# Fitting a helical minibinder to a mixed polar and nonpolar surface

A surface that mixes nonpolar side chains with amides and charges poses an awkward problem: a binder has to cover the greasy parts while offering partners to any polar groups it cuts off from water. The site here was such a surface, a mostly helical face of a DUF4176 domain-containing protein from an unclassified Bifidobacterium. All structures and outcomes below came from structure prediction, and binding was never measured.

Target sequence: MFRTDEWLPIGSVVHVEDTNRLLMIAGAMQRDEATGKLWDYMGYPYPEGSTDPLKGVLFNKSGVDGVYSIGYLPAEGLNYLQMLKENEPEYLKAKEQAGSGADSVPADDGDEPAGDGGEA

Starting minibinder, 74 residues: SRERAIQSKEIYAIINRLLRELAEGKITADQAIAEFIREVKEAFPDISEEDFQNYLGIFKNLVEIVEEAKKADQ

The two are predicted to dock like this:
């Protein structure tokens, strides 16, 4: 089981606080284009996946309360996670600049209200 | 495969170095993207177009992140 402060591999299946569906992680370091905010993960509902590629669910590591499957993690996958780790300081700075979303409340594909909490 | 693992590790090293130069203000975002294309194709002249576009997409996303992070210093 991965610790919440580490990056989970793409393809992992997780549960996020206050949601009714499991999510399959499909992206990391993702921007919500409508608000400009950055989110740790984007995922699609398990098991259907991407029924509309513009409808991914955005969430943070802090919202993950269960890990049900760990994505495929050969050396190539580990290289990607290491790359994320090496860029995490700049990512966290960008996330703070763009305004943090609620860490424990996932956003669906919808826009957040004008009070995004940050500057671009 | 081992070849893909070696390729990814070397390409991520290029990415990380260029992002550091971008963060330090030594190159612009446009220069970083141009240099990424040049270095990756020089290092891996037989890279498939699909793999190349995937790595380019990853790099472009990180360039945007670094550019946003730089605004915190202004």
């Amino acid at each position: 089981m991965f610790r919440t402060d580490e990056w989970l591999p793409i393809g992992s299946v997780v549960h996020v606080e206050d949601t009714n569906r499991l999510l399959m992680i499909a992206g990391a370091m993702q921007r919500d284009e409508a608000t400009g905010k950055l989110w740790d993960y984007m995922g699609y509902p398990y098991p259907e996946g991407s029924t509309d590629p513009l409808k991914g669910v955005l969430f943070n590591k802090s919202g993950v309360d269960g890990v049900y499957s760990i994505g495929y993690l050969p050396a190539e996958g580990l290289n990607y996670l290491q790359m994320l780790k090496e860029n995490e300081p700049e990512y966290l700075k960008a996330k703070e600049q763009a305004g943090s979303g609620a860490d424990s409340v996932p956003a669906d594909d919808g826009d957040e209200p004008a009070g995004d909490g940050g500057e671009a | 495969s081992r070849e893909r693992a070696i390729q990814s590790k070397e390409i991520y090293a290029i990415i990380n170095r260029l992002l550091r130069e971008l963060a330090e203000g030594k190159i612009t975002a446009d220069q970083a993207i141009a240099e990424f294309i040049r270095e990756v194709k020089e290092a891996f002249p037989d890279i498939s177009e699909e793999d190349f576009q995937n790595y380019l997409g990853i790099f472009k996303n990180l360039v945007e992140i670094v550019e946003e992070a730089k605004k915190a210093d202004q």

The binder's helix 1 ran along the target from Ala75 to Asn87, while helix 3 covered the stretch from Tyr80 to Ala98 and reached across to Met29 and Leu38. A script chose the replacements, and each variant was compared with its parent, the best design up to that point.

## The centre of the interface and its margins

Y12F + Y55L changed two binder tyrosines. Tyr12 had rested against the target's Asn79, Tyr80 and Met83, whereas Tyr55 only grazed Glu76. The result was a large predicted loss, and the variant could not be placed reliably on the target. Phenylalanine keeps the ring but drops the hydroxyl, which may have mattered beside an amide, although Y55L could also have been responsible.

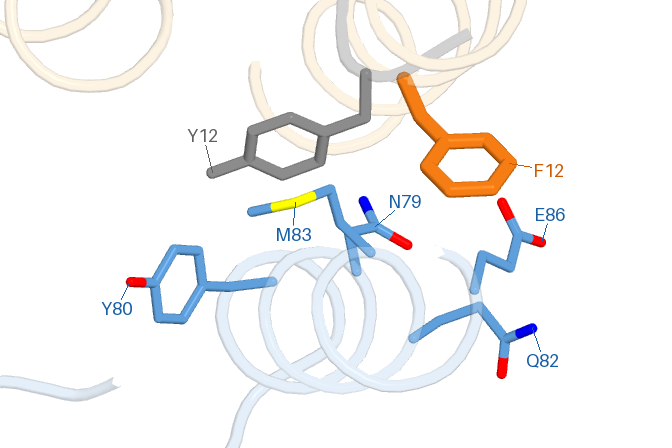
Y12F overlaid on the parent's pose, with the old side chain in gray, the new one in orange and target residues, including Asn79, Tyr80 and Met83, in blue. Throughout, dashed lines are the polar contacts of just the one model drawn; the description keeps to bonds found in a majority of the models.

In R4H + N16T + K71W, the binder exchanged Arg4, which formed a salt bridge with target Glu76; Asn16, which hydrogen-bonded to Glu86 and Asn87; and Lys71, which lay against Gln97. Predicted affinity decreased sharply, with no dependable binding geometry. Histidine is mostly neutral and threonine has less reach than asparagine, so two polar links may have weakened together.

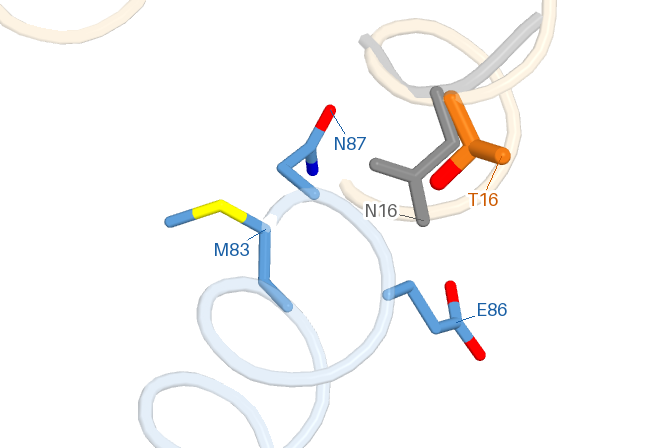
N16T superimposed on the parent's pose, beside target Met83, Glu86 and Asn87.

N16D + I58F + L62I altered the same hydrogen-bonding asparagine and two helix 3 residues: Ile58, which sat on target Tyr80, and Leu62, which touched Met83 and Asn87. This variant was predicted to bind far more weakly, and its position was uncertain. Aspartate would have brought a negative charge toward target Glu86, and the reshaped nonpolar side chains may have fitted poorly.

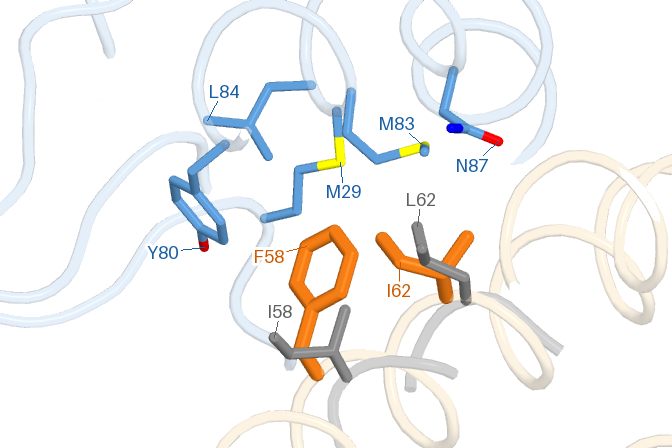
I58F and L62I with target Met29, Tyr80, Met83, Leu84 and Asn87.

S8A + I65E + E68N involved both contact helices. Binder Ser8 had hydrogen-bonded to target Asn79, Ile65 had nestled among Met29, Leu38, Tyr91 and Ala94, and Glu68 had lain along Ala94, Gln97 and Ala98. A large predicted loss followed, leaving no trustworthy complex to inspect. Burying a carboxylate in the nonpolar patch was a plausible cause, as was removing the serine hydroxyl.

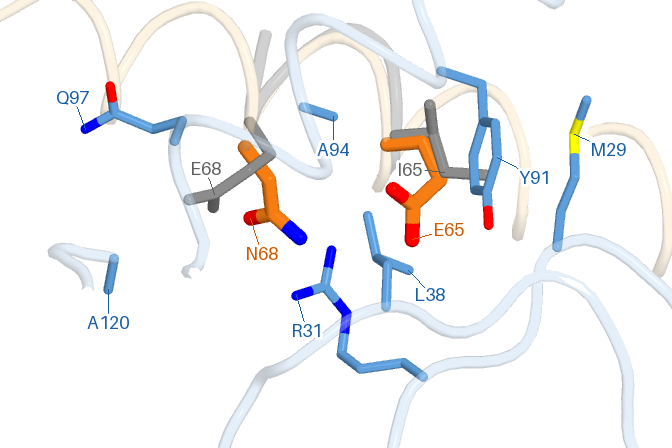
I65E and E68N on the parent's pose, with target residues including Met29, Leu38, Tyr91, Ala94 and Gln97.

L62Y + E64M + E68D stayed within helix 3, where Leu62 met target Met83 and Asn87, Glu64 brushed Arg31, and Glu68 met Ala94, Gln97 and Ala98. Predicted affinity fell steeply, and no clear docking emerged. Tyrosine may have been too bulky for the leucine's space, and aspartate generally supports a helix less well than glutamate.

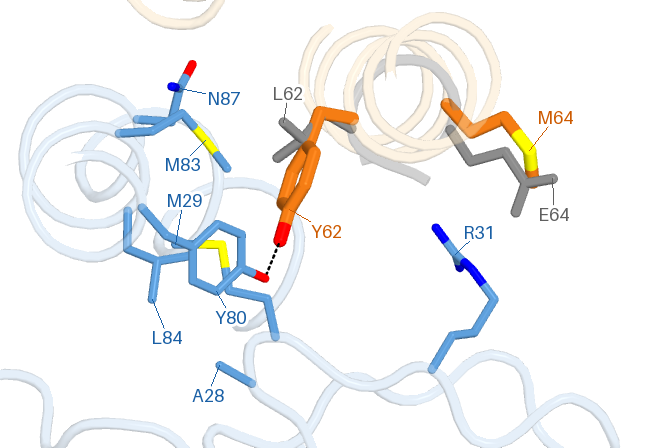
L62Y and E64M near target Met29, Arg31, Tyr80, Met83 and Asn87.

L19A + E39L replaced binder Leu19, in marginal contact with target Asn87, and Glu39, a helix 2 residue with no consistent target partner. The pair gave a predicted gain and became the new parent. Ala19 still only skimmed Asn87, Leu39 remained unengaged, and binder Leu62 lost its packing against target Met83. These contacts did not explain the gain, though both new residues suit helices and might have acted through the binder's own fold.

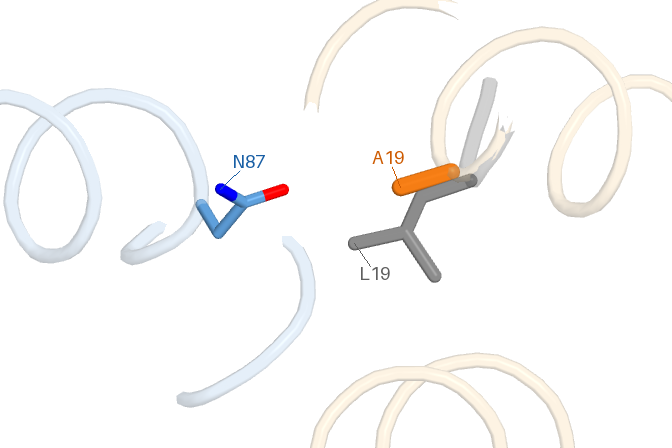
L19A next to the target's Asn87.

## Around the target's Asn79, Glu86 and Asn87

With L19A + E39L carried forward, Y12F + I58N + N61Y changed binder Tyr12, on target Asn79, Tyr80 and Met83; Ile58, also on Tyr80; and Asn61, hydrogen-bonded to the backbone of Met29. The predicted loss was large, and the binding mode was unresolved. Y12F had now appeared in two losses, but never alone. Placing a polar amide against the Tyr80 ring or disturbing the backbone hydrogen bond could have been just as costly.

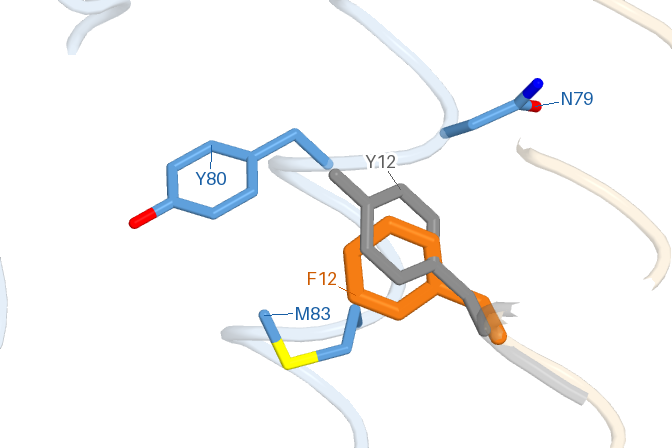
Y12F laid onto the parent's pose, facing target Asn79, Tyr80 and Met83.

N16H + I65T + D73I affected three kinds of contact. In this parent, binder Asn16 hydrogen-bonded to target Asn87, Ile65 pressed against Met29, Leu38 and Tyr91, and Asp73 paired with Lys93. The variant was predicted to bind much more weakly, without a reliable orientation. Threonine offers less nonpolar surface than isoleucine, and Ile73 could not form a salt bridge, so either change may have contributed.

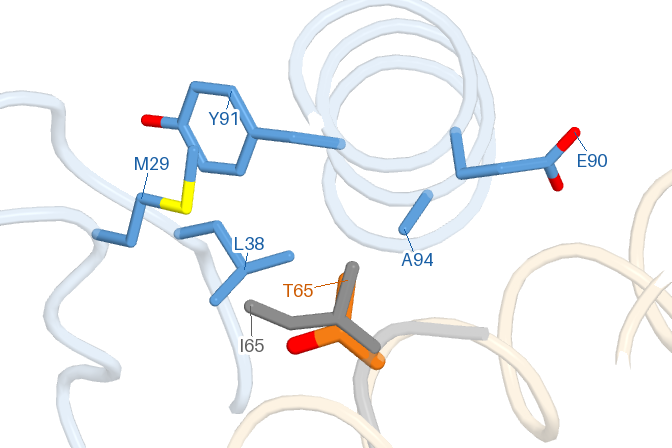
I65T in the parent's pose, among target Met29, Leu38, Glu90, Tyr91 and Ala94.

Y12R + R20E exchanged the binder tyrosine covering target Asn79, Tyr80 and Met83, along with Arg20, which had no lasting target contact. Predicted affinity decreased greatly, and no well-defined complex resulted. A flexible, charged arginine was probably a poor substitute for a ring lying on aromatic and methionine side chains, though the charge reversal at position 20 could not be excluded.

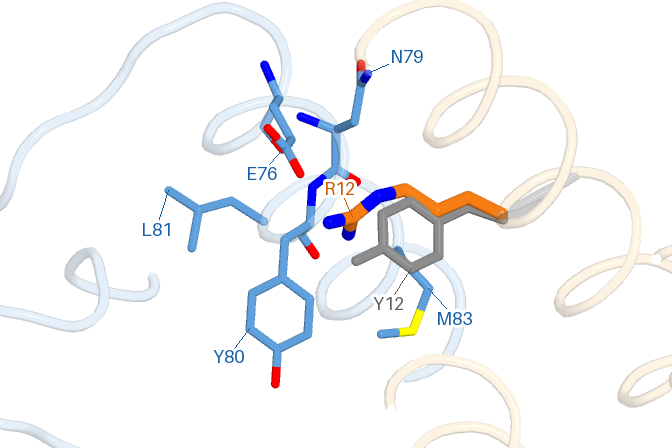
Y12R overlaid on the parent's pose, with target Glu76, Asn79, Tyr80, Leu81 and Met83.

N16E + R20H replaced the binder's hydrogen-bond partner for target Asn87 and, again, the unengaged Arg20. It produced a large predicted loss. Here the model did give interpretable contacts: Glu16 sat close to the target's Glu86, and His20 found no steady partner. Repulsion between the two carboxylates was the likely problem, consistent with the earlier variant containing N16D.

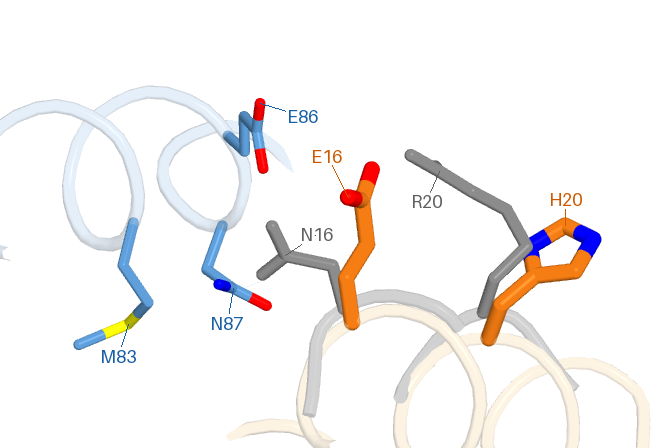
N16E and R20H with the target's Met83, Glu86 and Asn87.

## Toward the two ends of the interface

K9E + A19I + A72P changed binder Lys9 and Ala19, which lightly touched target Asn79 and Asn87 respectively, and Ala72, which rested on Gln97. Much weaker binding was predicted, and the placement was too uncertain to assign contacts. Proline lacks the backbone NH that a helix uses for hydrogen bonding and may have distorted the end of helix 3.

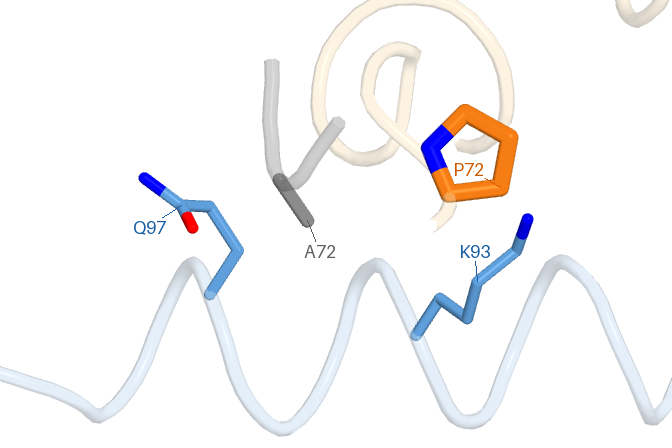
A72P superimposed on the parent's pose, beside target Lys93 and Gln97.

L62F + E68Q replaced binder Leu62, now resting on target Asn87, and Glu68, alongside Ala94, Gln97 and Ala98. The outcome was a large predicted loss with no settled binding mode. As with L62Y, an aromatic ring may have crowded the interface, but both variants also changed position 68.

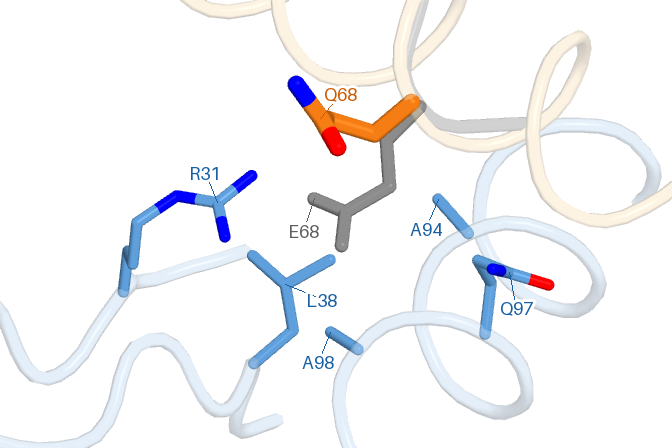
E68Q laid onto the parent's pose, with target Arg31, Leu38, Ala94, Gln97 and Ala98.

R4K + E68K put lysines in place of binder Arg4, the salt-bridge partner of target Glu76, and Glu68, which lay on Ala94, Gln97 and Ala98. Predicted affinity dropped sharply, with no convincing arrangement of the two chains. Lysine keeps arginine's charge but lacks its broad hydrogen-bonding head, and at position 68 it may have been repelled by the target's nearby Arg31.

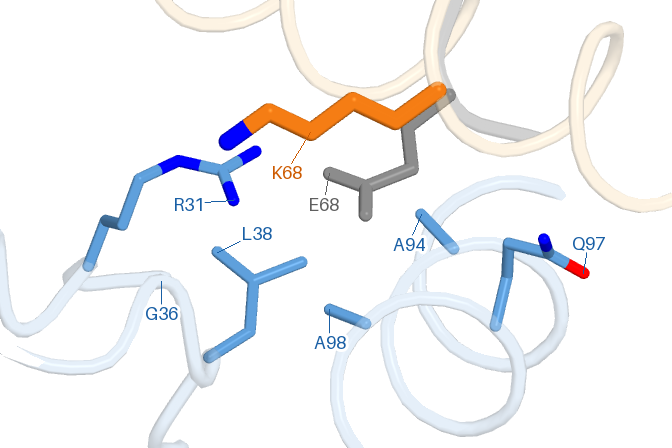
E68K overlaid on the parent's pose, near target Arg31, Leu38, Ala94, Gln97 and Ala98.

R4H + A5Y + N16H stayed within binder helix 1, where Arg4 paired with target Glu76, the Ala5 backbone hydrogen-bonded to Asn79, and Asn16 bonded to Asn87. This variant was predicted to bind far more weakly. Tyr5 kept the backbone bond and added packing against target Ala75 and Asn79, but His4 merely brushed Glu76, His16 only grazed Glu86 and Asn87, and binder Ile65 lost its packing against Leu38. The added surface apparently could not make up for the missing polar links.

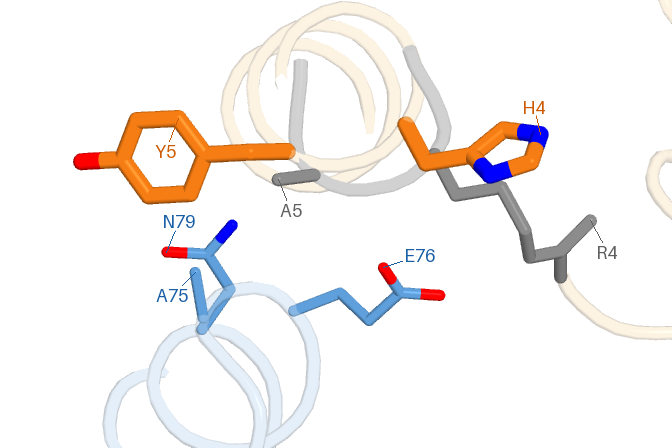
A5Y and R4H beside target Ala75, Glu76 and Asn79.

S8Q + K9R + E68R changed binder Ser8, hydrogen-bonded to target Asn79; Lys9, which skimmed the same residue; and Glu68, on Ala94, Gln97 and Ala98. Predicted affinity decreased steeply, and the complex was ill defined. Glutamine may have been too long for serine's place, and Arg68 would again have put positive charge near target Arg31.

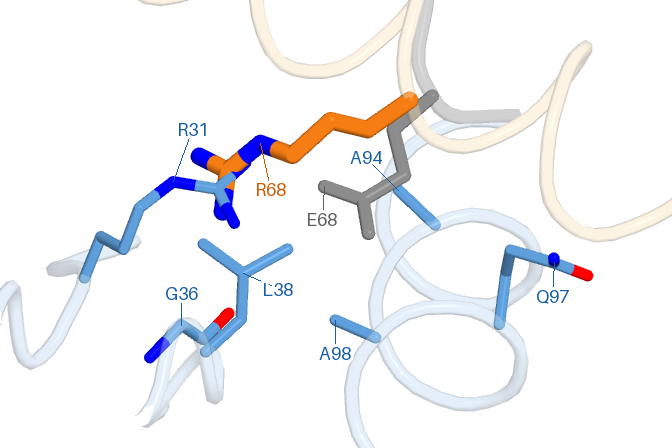
E68R superimposed on the parent's pose, with target Arg31, Leu38, Ala94, Gln97 and Ala98.

E50L + E68L + K71E replaced binder Glu50, which had no regular target partner; Glu68, on target Ala94, Gln97 and Ala98; and Lys71, against Gln97. The variant was predicted to bind more tightly and became the parent. Leu50 stayed unengaged, Leu68 rested on Ala94, Glu71 kept the Gln97 contact, and binder Glu64 gained a salt bridge with target Arg31. Leucine may have suited the alanine surface better than the polar residues tried there, and removing Glu68 may have freed Arg31 to pair with Glu64. No variant separated the three replacements.

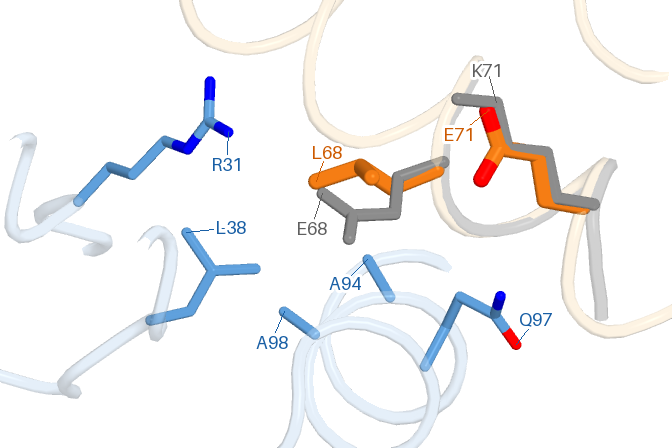
E68L and K71E with target Arg31, Leu38, Ala94, Gln97 and Ala98.

## What this surface wants from a binder

The best design carried L19A + E39L + E50L + E68L + K71E, a large predicted gain over the start.

Final sequence: SRERAIQSKEIYAIINRLARELAEGKITADQAIAEFIRLVKEAFPDISELDFQNYLGIFKNLVEIVELAKEADQ

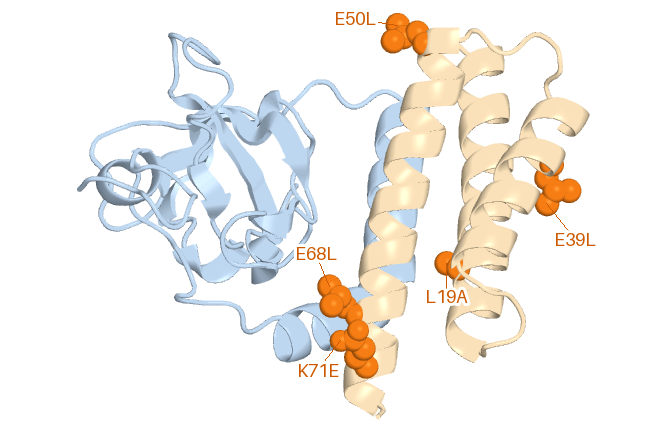
The whole final complex, with the target in pale blue, the binder in pale orange and side chains that differ from the start as orange spheres.

On binder helix 1, the predictions favored keeping Arg4 for target Glu76, a small hydrogen-bonding Ser8 for Asn79, the Tyr12 ring over Tyr80 and Met83, and a neutral Asn16 amide for Glu86 and Asn87.

On helix 3, they favored aliphatic side chains: Ile58 on target Tyr80, Leu62 on Asn87, Ile65 on Met29 and Tyr91, and Leu68 on Ala94. Polar links flanked these, with binder Asn61 bonded to the target's Met29 backbone, Glu64 paired with Arg31, and Asp73 with Lys93.

The predictions disfavored variants with an acid at binder position 16, aromatic bulk at 62, polar residues at 58 or 65, positive charge at 12 or 68, or proline at 72. Because every variant combined replacements, each of these preferences remains an inference.